The target is the PTS glucose transporter subunit IIB from Vibrio.

Target sequence: MIDKIRQFFNFLVRVNPNIGQETDGIVKAVGGLENIVHSGACATRLRLQLNDSALVDVDYLKCNGAFGVVLLDKSNVQIIYGVKANNYAQEIDARLQAL

Starting antibody Fv: VH: QVQLVQSGAEVKKPGASVKVSCKASGYTSTNLYMHWVRQAPGQGLEWMGRISFGKDDIKYAPRLQDRVTMTRDTSTSTVYMELSSLRSEDTAVYYCARRVTRLGEDKVVWGQGTTVTVSS VL: DVVMTQSPLSLPVTLGQPASISCKSSQSLLSSYGNTYLNWFQQRPGQSPRRLIYKASNRDSGVPDRFSGSGSGTDFTLKISRVEAEDVGVYYCMQALQVPNTFGQGTRLEIK

Predicted complex (target, then binder):
């Protein structure tokens, strides 16, 4: 019984319908899905390996929820989103895998 | 411009194996997955699995996972699907497919299909 | 496995008239992040399949605007506003949320 109640709360907390729409903007701002080689996250950062980090629209990301954007090199960007970072990484991974 | 070209038709006996290739040309992203889908004569579509070019990530349909092996050769942009212990119900057209997203486009490119006939 | 059920399985239509195909899934196709992973494919006679619609309502590039997808949760519809001769073929819904991905049985569209 407690496990079913815990599962129900976990389901409610994990349904974040705006994440999908926000991820649309992120994907466009980093050059599209075909520019994303790898997606991951650490505690507060969305970590993307890209084919070409020059395609990153830093101003869009900062105007649309990013606390900071770190262009590490030609292939790597970290975008500071706080707690949503893992949600964005998971949604990007789902899009990379789906037919 | 992405094209998927598959290997030619195969005729096999029950118990044998078949290995079908799918070569991508034009644009060759390593981050999007190649999917395999088969279609028995007069039947619908059955998803068999997916494989990434760039990651070590493969998913098989559970019903087939003990007989199917998917591999890749990134240097030739080619994916392989091998099905072992063939049965007559494995007679089908085998398709590879992948998603293509470029400059606002989103579509799926399919190979031409490979007919595999299993007959005793 | 998520079971995808299409109706009708056979759909004779008069040229120029609308067509509607239903697809029901045994589980919700809504992801945790608000995307609905339901695709529609067309297979013309003798050809490879072609994706028409992804994420329930988005048309693939190059797909005519007479095709539209709608629905959410477990109930989905593909509509063709005015059927043309080139629309003859079999239409499949597919869920892309869970492994294994699964297709409906297909709906054969024919011109009367």
């Amino acid at each position: 019984m407690i496990d079913k109640i815990r599962q129900f709360f976990n389901f409610l907390v994990r349904v974040n319908p705006n994440i999908g729409q926000e991820t649309d903007g992120i994907v466009k701002a980093v050059g599209g899905l075909e520019n994303i080689v790898h997606s991951g996250a650490c505690a507060t950062r969305l970590r993307l390996q890209l084919n070409d980090s020059a395609l990153v629209d830093v101003d869009y990301l900062k105007c649309n929820g990013a606390f900071g954007v770190v262009l590490l090199d030609k292939s790597n960007v970290q975008i500071i989103y706080g707690v949503k970072a893992n949600n964005y990484a998971q949604e990007i991974d789902a899009r990379l895998q789906a037919l | 411009q992405v094209q998927l070209v598959q290997s030619g038709a195969e005729v096999k006996k029950p118990g044998a194996s078949v290995k079908v290739s799918c070569k991508a040309s034009g644009y060759t992203s390593t981050n999007l997955y190649m999917h395999w889908v088969r279609q028995a004569p007069g039947q619908g579509l059955e998803w068999m699995g997916r494989i990434s070019f760039g990651k070590d990530d493969i998913k098989y349909a559970p019903r087939l996972q003990d007989r199917v092996t998917m591999t890749r050769d990134t240097s030739t942009s080619t994916v392989y699907m091998e099905l072992s212990s063939l049965r007559s119900e494995d007679t089908a057209v085998y398709y590879c497919a992948r998603r293509v997203t470029r400059l606002g486009e989103d579509k799926v490119v399919w190979g031409q299909g490979t007919t595999v006939t299993v007959s005793s | 496995d998520v079971v995808m059920t299409q109706s009708p399985l056979s759909l004779p239509v008069t040229l120029g008239q609308p067509a509607s195909i239903s697809c029901k899934s045994s589980q919700s196709l809504l992801s945790s992040y608000g995307n609905t992973y339901l695709n529609w494919f067309q297979q013309r006679p003798g050809q490879s399949p072609r994706r028409l619609i992804y994420k329930a309502s988005n048309r693939d590039s190059g797909v005519p605007d007479r095709f539209s997808g709608s629905g959410s949760g477990t109930d989905f519809t593909l509509k063709i506003s005015r059927v043309e001769a080139e629309d003859v073929g079999v239409y499949y819904c597919m869920q892309a949320l869970q492994v294994p991905n699964t297709f409906g049985q297909g709906t054969r569209l024919e011109i009367k």

All structures and binding outcomes here are computed predictions, and none has been measured.

## Round 1: L:N35T

The first swap, L:N35T, replaces an asparagine that hydrogen-bonds to Glu91. (H: and L: mark the antibody's heavy and light chains, each numbered sequentially; unprefixed residues are the target's.) If we introduce it, we see tighter predicted binding, and the variant becomes the parent sequence. Threonine keeps the bond, while L:Lys55 gains a salt bridge to Asp24, so the benefit may be indirect.

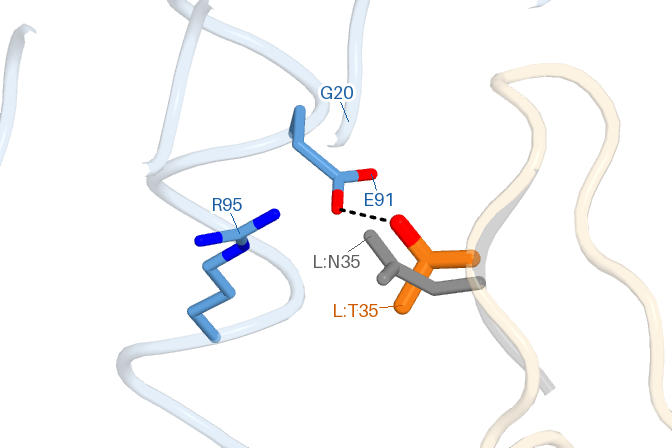
L:N35T near Gly20, Glu91 and Arg95, with the old side chain gray, the new one orange and target residues blue. Here and below, any dashes link polar atoms that lie close in one sampled model; a bond that most other predictions lack is treated as absent in the text.

## Round 2: H:H35M + L:S32V

H:His35 hydrogen-bonds to the Gln97 backbone and rests against Leu99, while L:Ser32 grazes Asn16. The sequence containing both swaps is predicted to bind more loosely and is set aside. Methionine keeps only the Leu99 contact, and valine merely brushes Val15 and Asn16. Losing the histidine's bond may outweigh bonds gained elsewhere, though neither swap is tested alone.

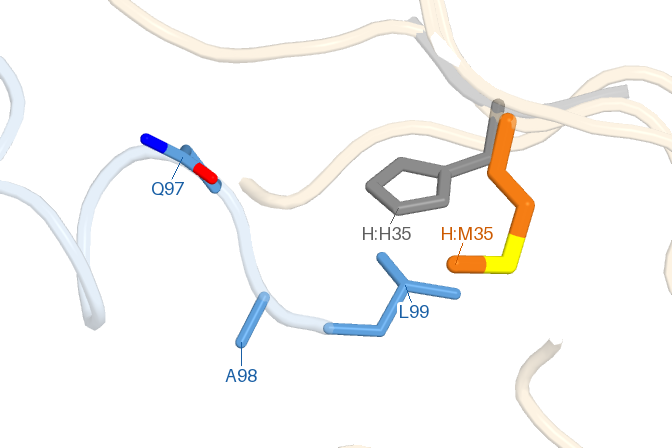
H:H35M beside Gln97, Ala98 and Leu99.

## Round 3: L:Y33L

L:Tyr33 lies against Ile19, Asn87, Gln90 and Glu91, hydrogen-bonding to Asn87, Gln90 and, backbone to backbone, Gly20. The computed verdict on L:Y33L is essentially unchanged binding, so the parent sequence stays. Leucine covers the same residues without those bonds, suggesting that coverage matters more here.

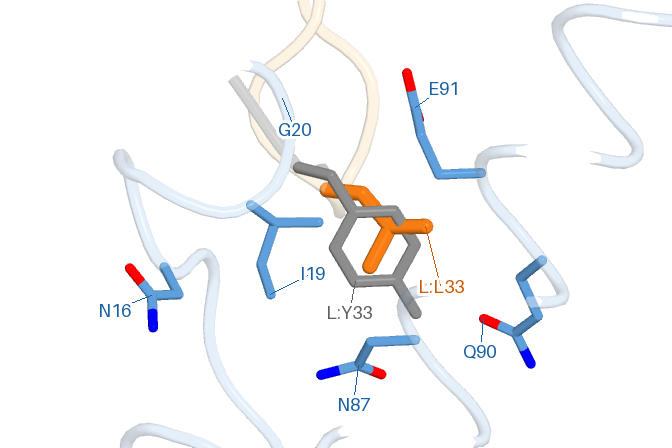
L:Y33L among Ile19, Asn87, Gln90 and Glu91.

## Round 4: H:Y27H + H:L32F

In the first heavy-chain loop, H:Tyr27 and H:Leu32 both touch Glu34, and the leucine also meets Leu96. Next to the parent sequence, the double variant is expected to bind about equally well, and it is not kept. Histidine skims Glu34, phenylalanine finds no stable partner, and L:Tyr37 loses its bond to Glu91. These contacts appear to contribute little.

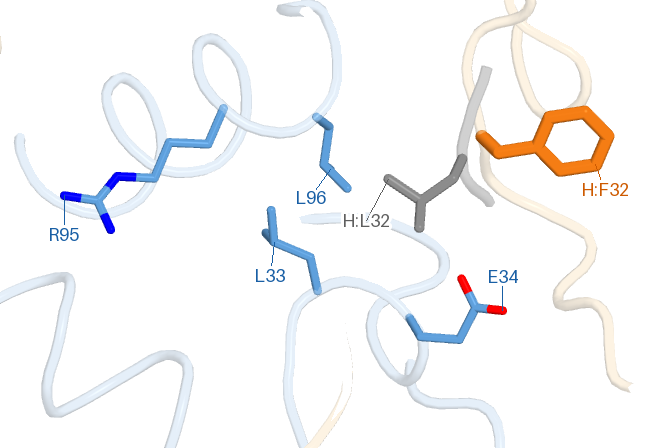
H:L32F with Glu34 and Leu96.

## Round 5: H:A97M + H:R99Y

In the third heavy-chain loop, H:Ala97 just reaches Leu99, and H:Arg99 hydrogen-bonds to the Arg95 backbone. If we introduce both swaps, we see far looser predicted binding, and the pair is dropped. Methionine settles against Leu99 and tyrosine against Leu33, but the Arg95 bond disappears, along with links from H:Lys55 to Asp93 and from H:Thr101 to the Leu33 backbone. Crowding or lost polar contacts could be responsible.

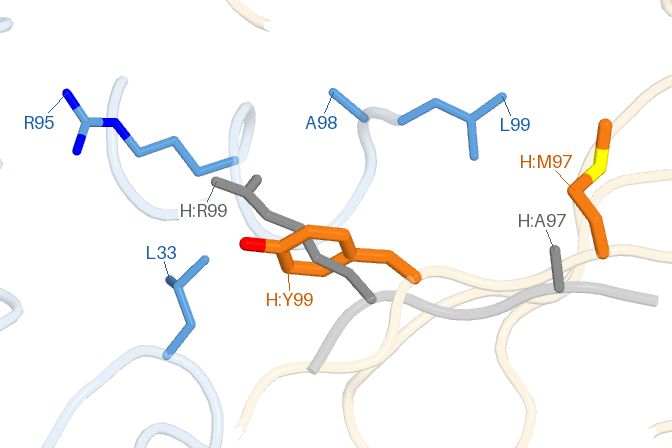
H:A97M + H:R99Y near Leu33, Arg95 and Leu99.

## Round 6: L:Y33W

This swap enlarges the L:Tyr33 ring that spans Ile19, Asn87, Gln90 and Glu91. The sequence containing L:Y33W is modelled as binding more loosely and is discarded. Tryptophan keeps the Gly20 and Gln90 bonds but loses the Asn87 bond and the close fit against Gln90 and Glu91. Since leucine manages without the bonds, poorer fit is the likelier cause.

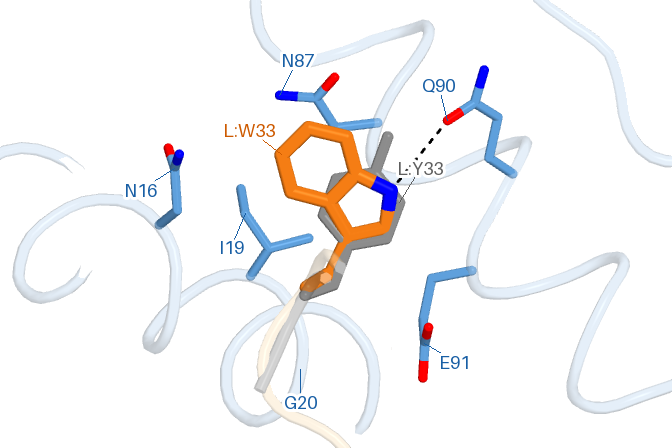
L:Y33W among Ile19, Asn87, Gln90 and Glu91.

## Round 7: H:R99E + H:T101I

H:Arg99 bonds to the Arg95 backbone, while H:Thr101 leans on Leu33 and bonds to the backbone of Leu33 and Glu34. The verdict on this pair is roughly unchanged predicted binding, leaving the parent sequence in place. Glutamate makes only glancing contacts, whereas isoleucine holds Leu33 and pairs its main chain with Leu33 and Glu34. One swap may be offsetting the other.

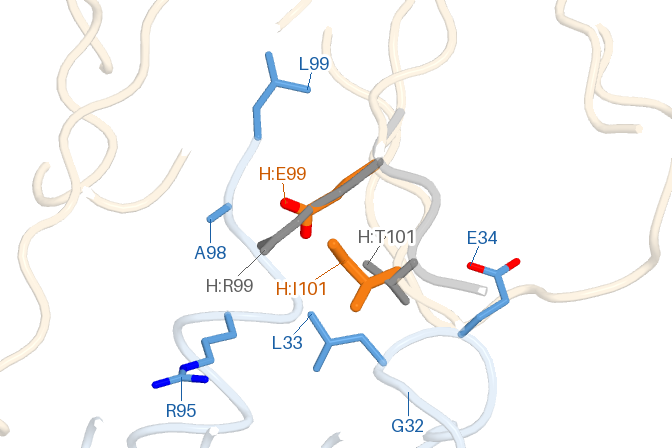
H:R99E + H:T101I near Leu33, Glu34 and Arg95.

## Round 8: H:L32Y

H:Leu32, which touches Glu34 and Leu96, now changes alone. Next to the parent sequence, the H:L32Y variant is predicted to bind about as well, and it is not adopted. Tyrosine makes no lasting target contact, so the leucine's contacts seem dispensable.

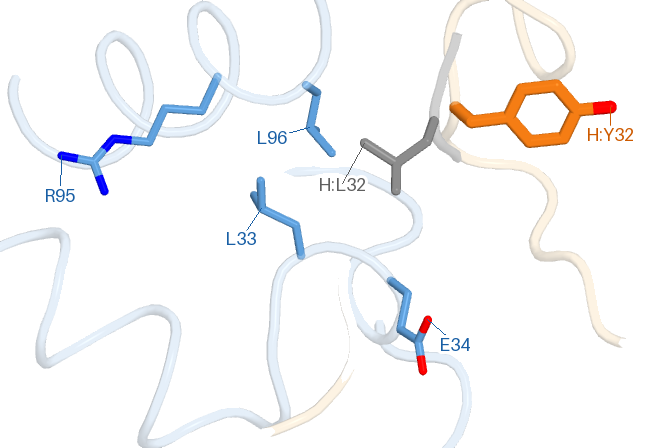
H:L32Y with Glu34 and Leu96.

## Round 9: L:Y33H

A smaller ring replaces L:Tyr33, the hydrogen-bond partner of Asn87 and Gln90. If we introduce L:Y33H, predicted binding holds about steady, and the parent sequence stands. Histidine loses those two bonds but retains the Gly20 bond and contact with Ile19, Gln90 and Glu91, again pointing to fit as the main requirement.

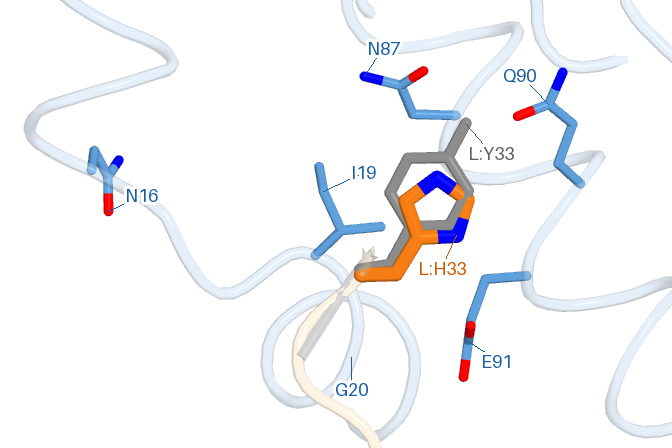
L:Y33H among Ile19, Gly20, Gln90 and Glu91.

## Round 10: H:R98K + H:V108L

H:Arg98 forms a salt bridge with Glu34, and H:Val108 sits against Leu99. The sequence containing these conservative swaps is expected to bind more loosely and is left behind. Leucine still meets Leu99, but lysine has no steady partner despite its charge. The bridge may need arginine's longer reach, although the bulkier leucine could share the blame.

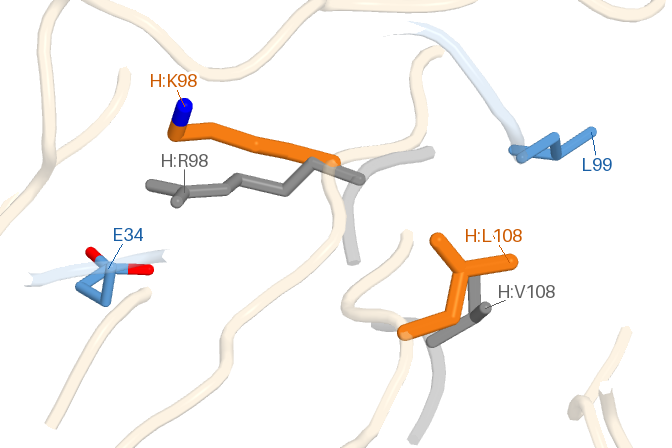
H:R98K + H:V108L with Glu34 and Leu99.

## Round 11: H:A97W

H:Ala97, in faint contact with Leu99, becomes tryptophan. The computed verdict on H:A97W is greatly reduced binding, so alanine stays. No reliable bound arrangement emerges, leaving no contacts to interpret. A shortage of room at the loop's base would fit both this result and round 5.

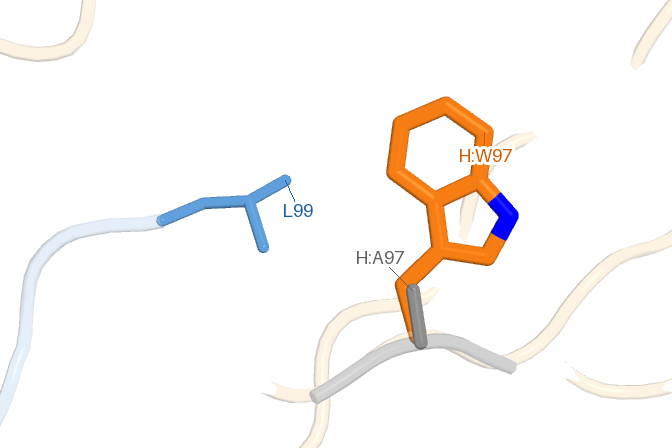
H:A97W with Leu99.

## Round 12: H:T101D

H:Thr101 rests on Leu33 and bonds to the backbone there and at Glu34. Next to the parent sequence, the H:T101D variant is predicted to bind far better, and it takes over as parent. Aspartate pairs its main chain with both residues, stays against Leu33 and makes a further bond to its backbone. Elsewhere, H:Tyr33 gains a backbone bond to Leu96, and H:Arg99 loses its bond to Arg95. A carboxylate accepts hydrogen bonds strongly from backbone amides, which may explain the gain.

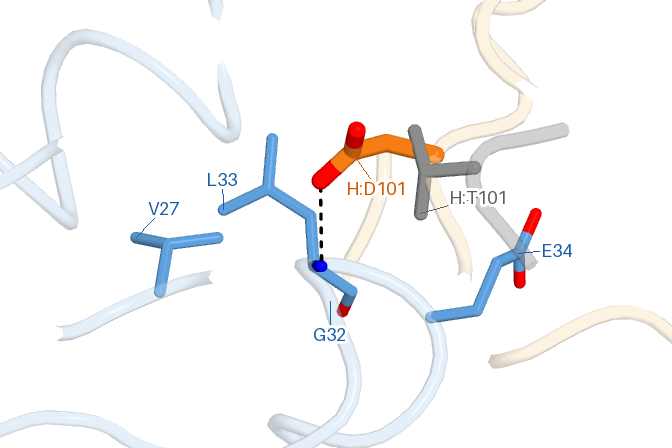
H:T101D beside Gly32, Leu33 and Glu34.

## Round 13: H:R102F + L:Y37W

H:Arg102 touches Glu34, while L:Tyr37 bonds to Glu91 and contacts Ala98. If we introduce both swaps, we see tighter modelled binding, and both are carried forward. Phenylalanine spans Glu34 and Leu55, and tryptophan trades the bond for contact along Ala94, Arg95 and Ala98. H:Leu103 also engages Gly31 and Leu55. Broader nonpolar contact plausibly outweighs losses such as the Asp93 salt bridge, though the credit cannot be divided.

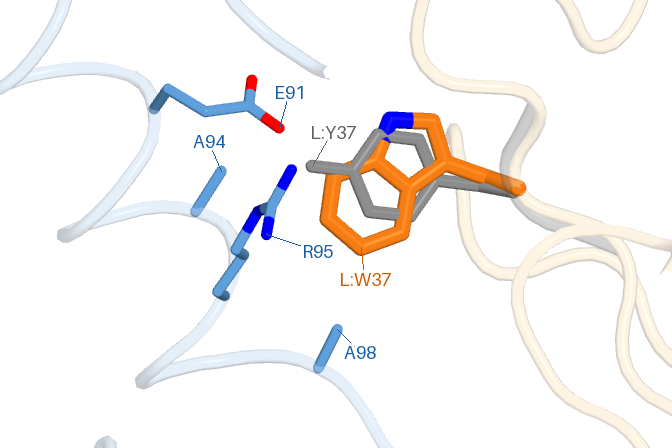
L:Y37W near Glu91, Ala94, Arg95 and Ala98.

## Round 14: H:L32F + L:D60S

H:Leu32 now touches Leu33, Glu34 and Leu96, while L:Asp60, in the second light-chain loop, has no stable target contact. The sequence containing both swaps is predicted to bind more tightly and becomes the parent sequence. Neither new residue steadily engages the target; H:Arg99 gains contact with Leu99, and H:Tyr33 loses its Leu96 bond. These contacts do not explain the improvement.

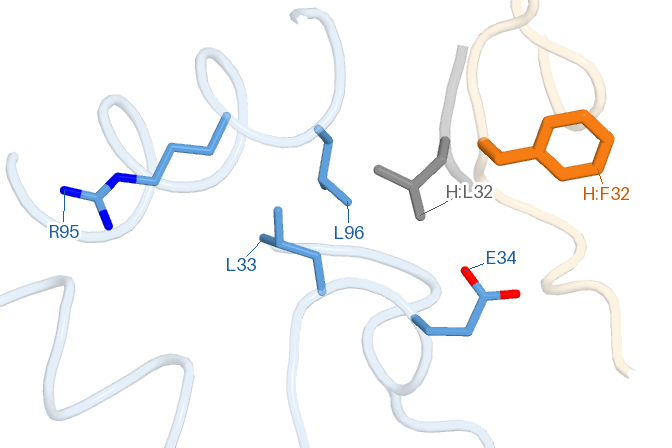
H:L32F with Leu33, Glu34 and Leu96.

## Round 15: H:R99M

H:Arg99 lies against Leu33 and Leu99 and again bonds to the Arg95 backbone. The verdict on H:R99M is sharply reduced predicted binding, so arginine stays. Methionine retains only the Leu33 contact. Arginine's combination of reach and hydrogen bonding probably matters in this setting, although round 7 suggests that its importance depends on its neighbours.

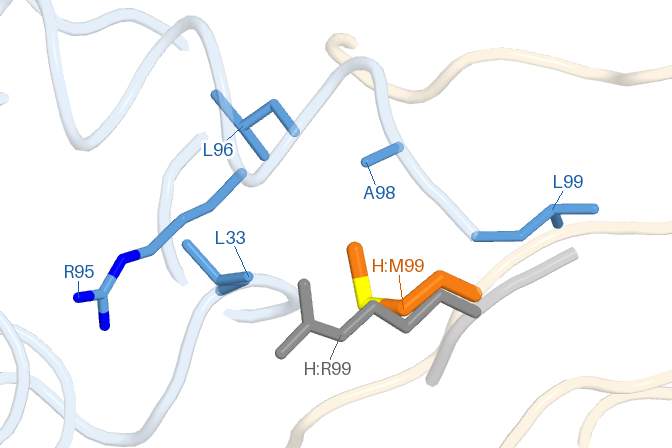
H:R99M near Leu33, Arg95 and Leu99.

## What the target asks of a binder

The best design combines L:N35T + H:T101D + H:R102F + L:Y37W + H:L32F + L:D60S. It is predicted to bind far better than the start, with a confidently modelled interface.

Final sequence: VH: QVQLVQSGAEVKKPGASVKVSCKASGYTSTNFYMHWVRQAPGQGLEWMGRISFGKDDIKYAPRLQDRVTMTRDTSTSTVYMELSSLRSEDTAVYYCARRVDFLGEDKVVWGQGTTVTVSS VL: DVVMTQSPLSLPVTLGQPASISCKSSQSLLSSYGTTWLNWFQQRPGQSPRRLIYKASNRSSGVPDRFSGSGSGTDFTLKISRVEAEDVGVYYCMQALQVPNTFGQGTRLEIK

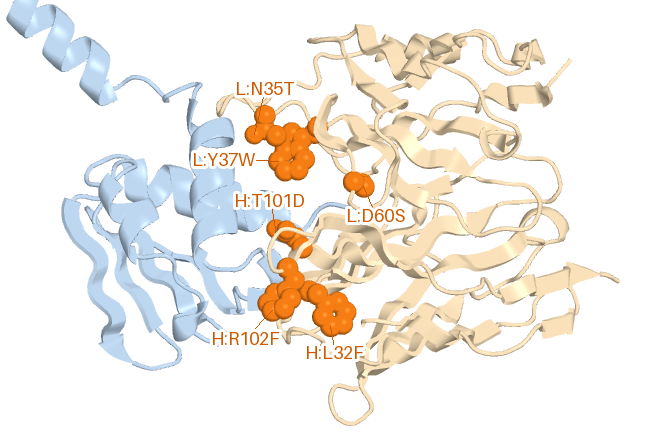
The final complex, with the target pale blue, the binder pale orange and side chains that differ from the start as orange spheres.

The predictions favor a third heavy-chain loop that grips the target's backbone from Gly31 to Glu34, with H:Asp101 giving the clearest single gain. Beside it, they favor H:Arg99 reaching Arg95 and Leu99. Paired swaps lend less direct support to H:Arg98 bridging to Glu34, H:His35 bonding to Gln97, and the aromatic faces of H:Phe102 on Leu55 and L:Trp37 along Ala94 to Ala98.

Near Glu91, the predictions favor the small, polar L:Thr35 and a side chain at L:33 that fits against Ile19, Gln90 and Glu91, whether tyrosine, leucine or histidine. They argue against tryptophan at L:33, bulk in place of H:Ala97, and methionine in place of H:Arg99.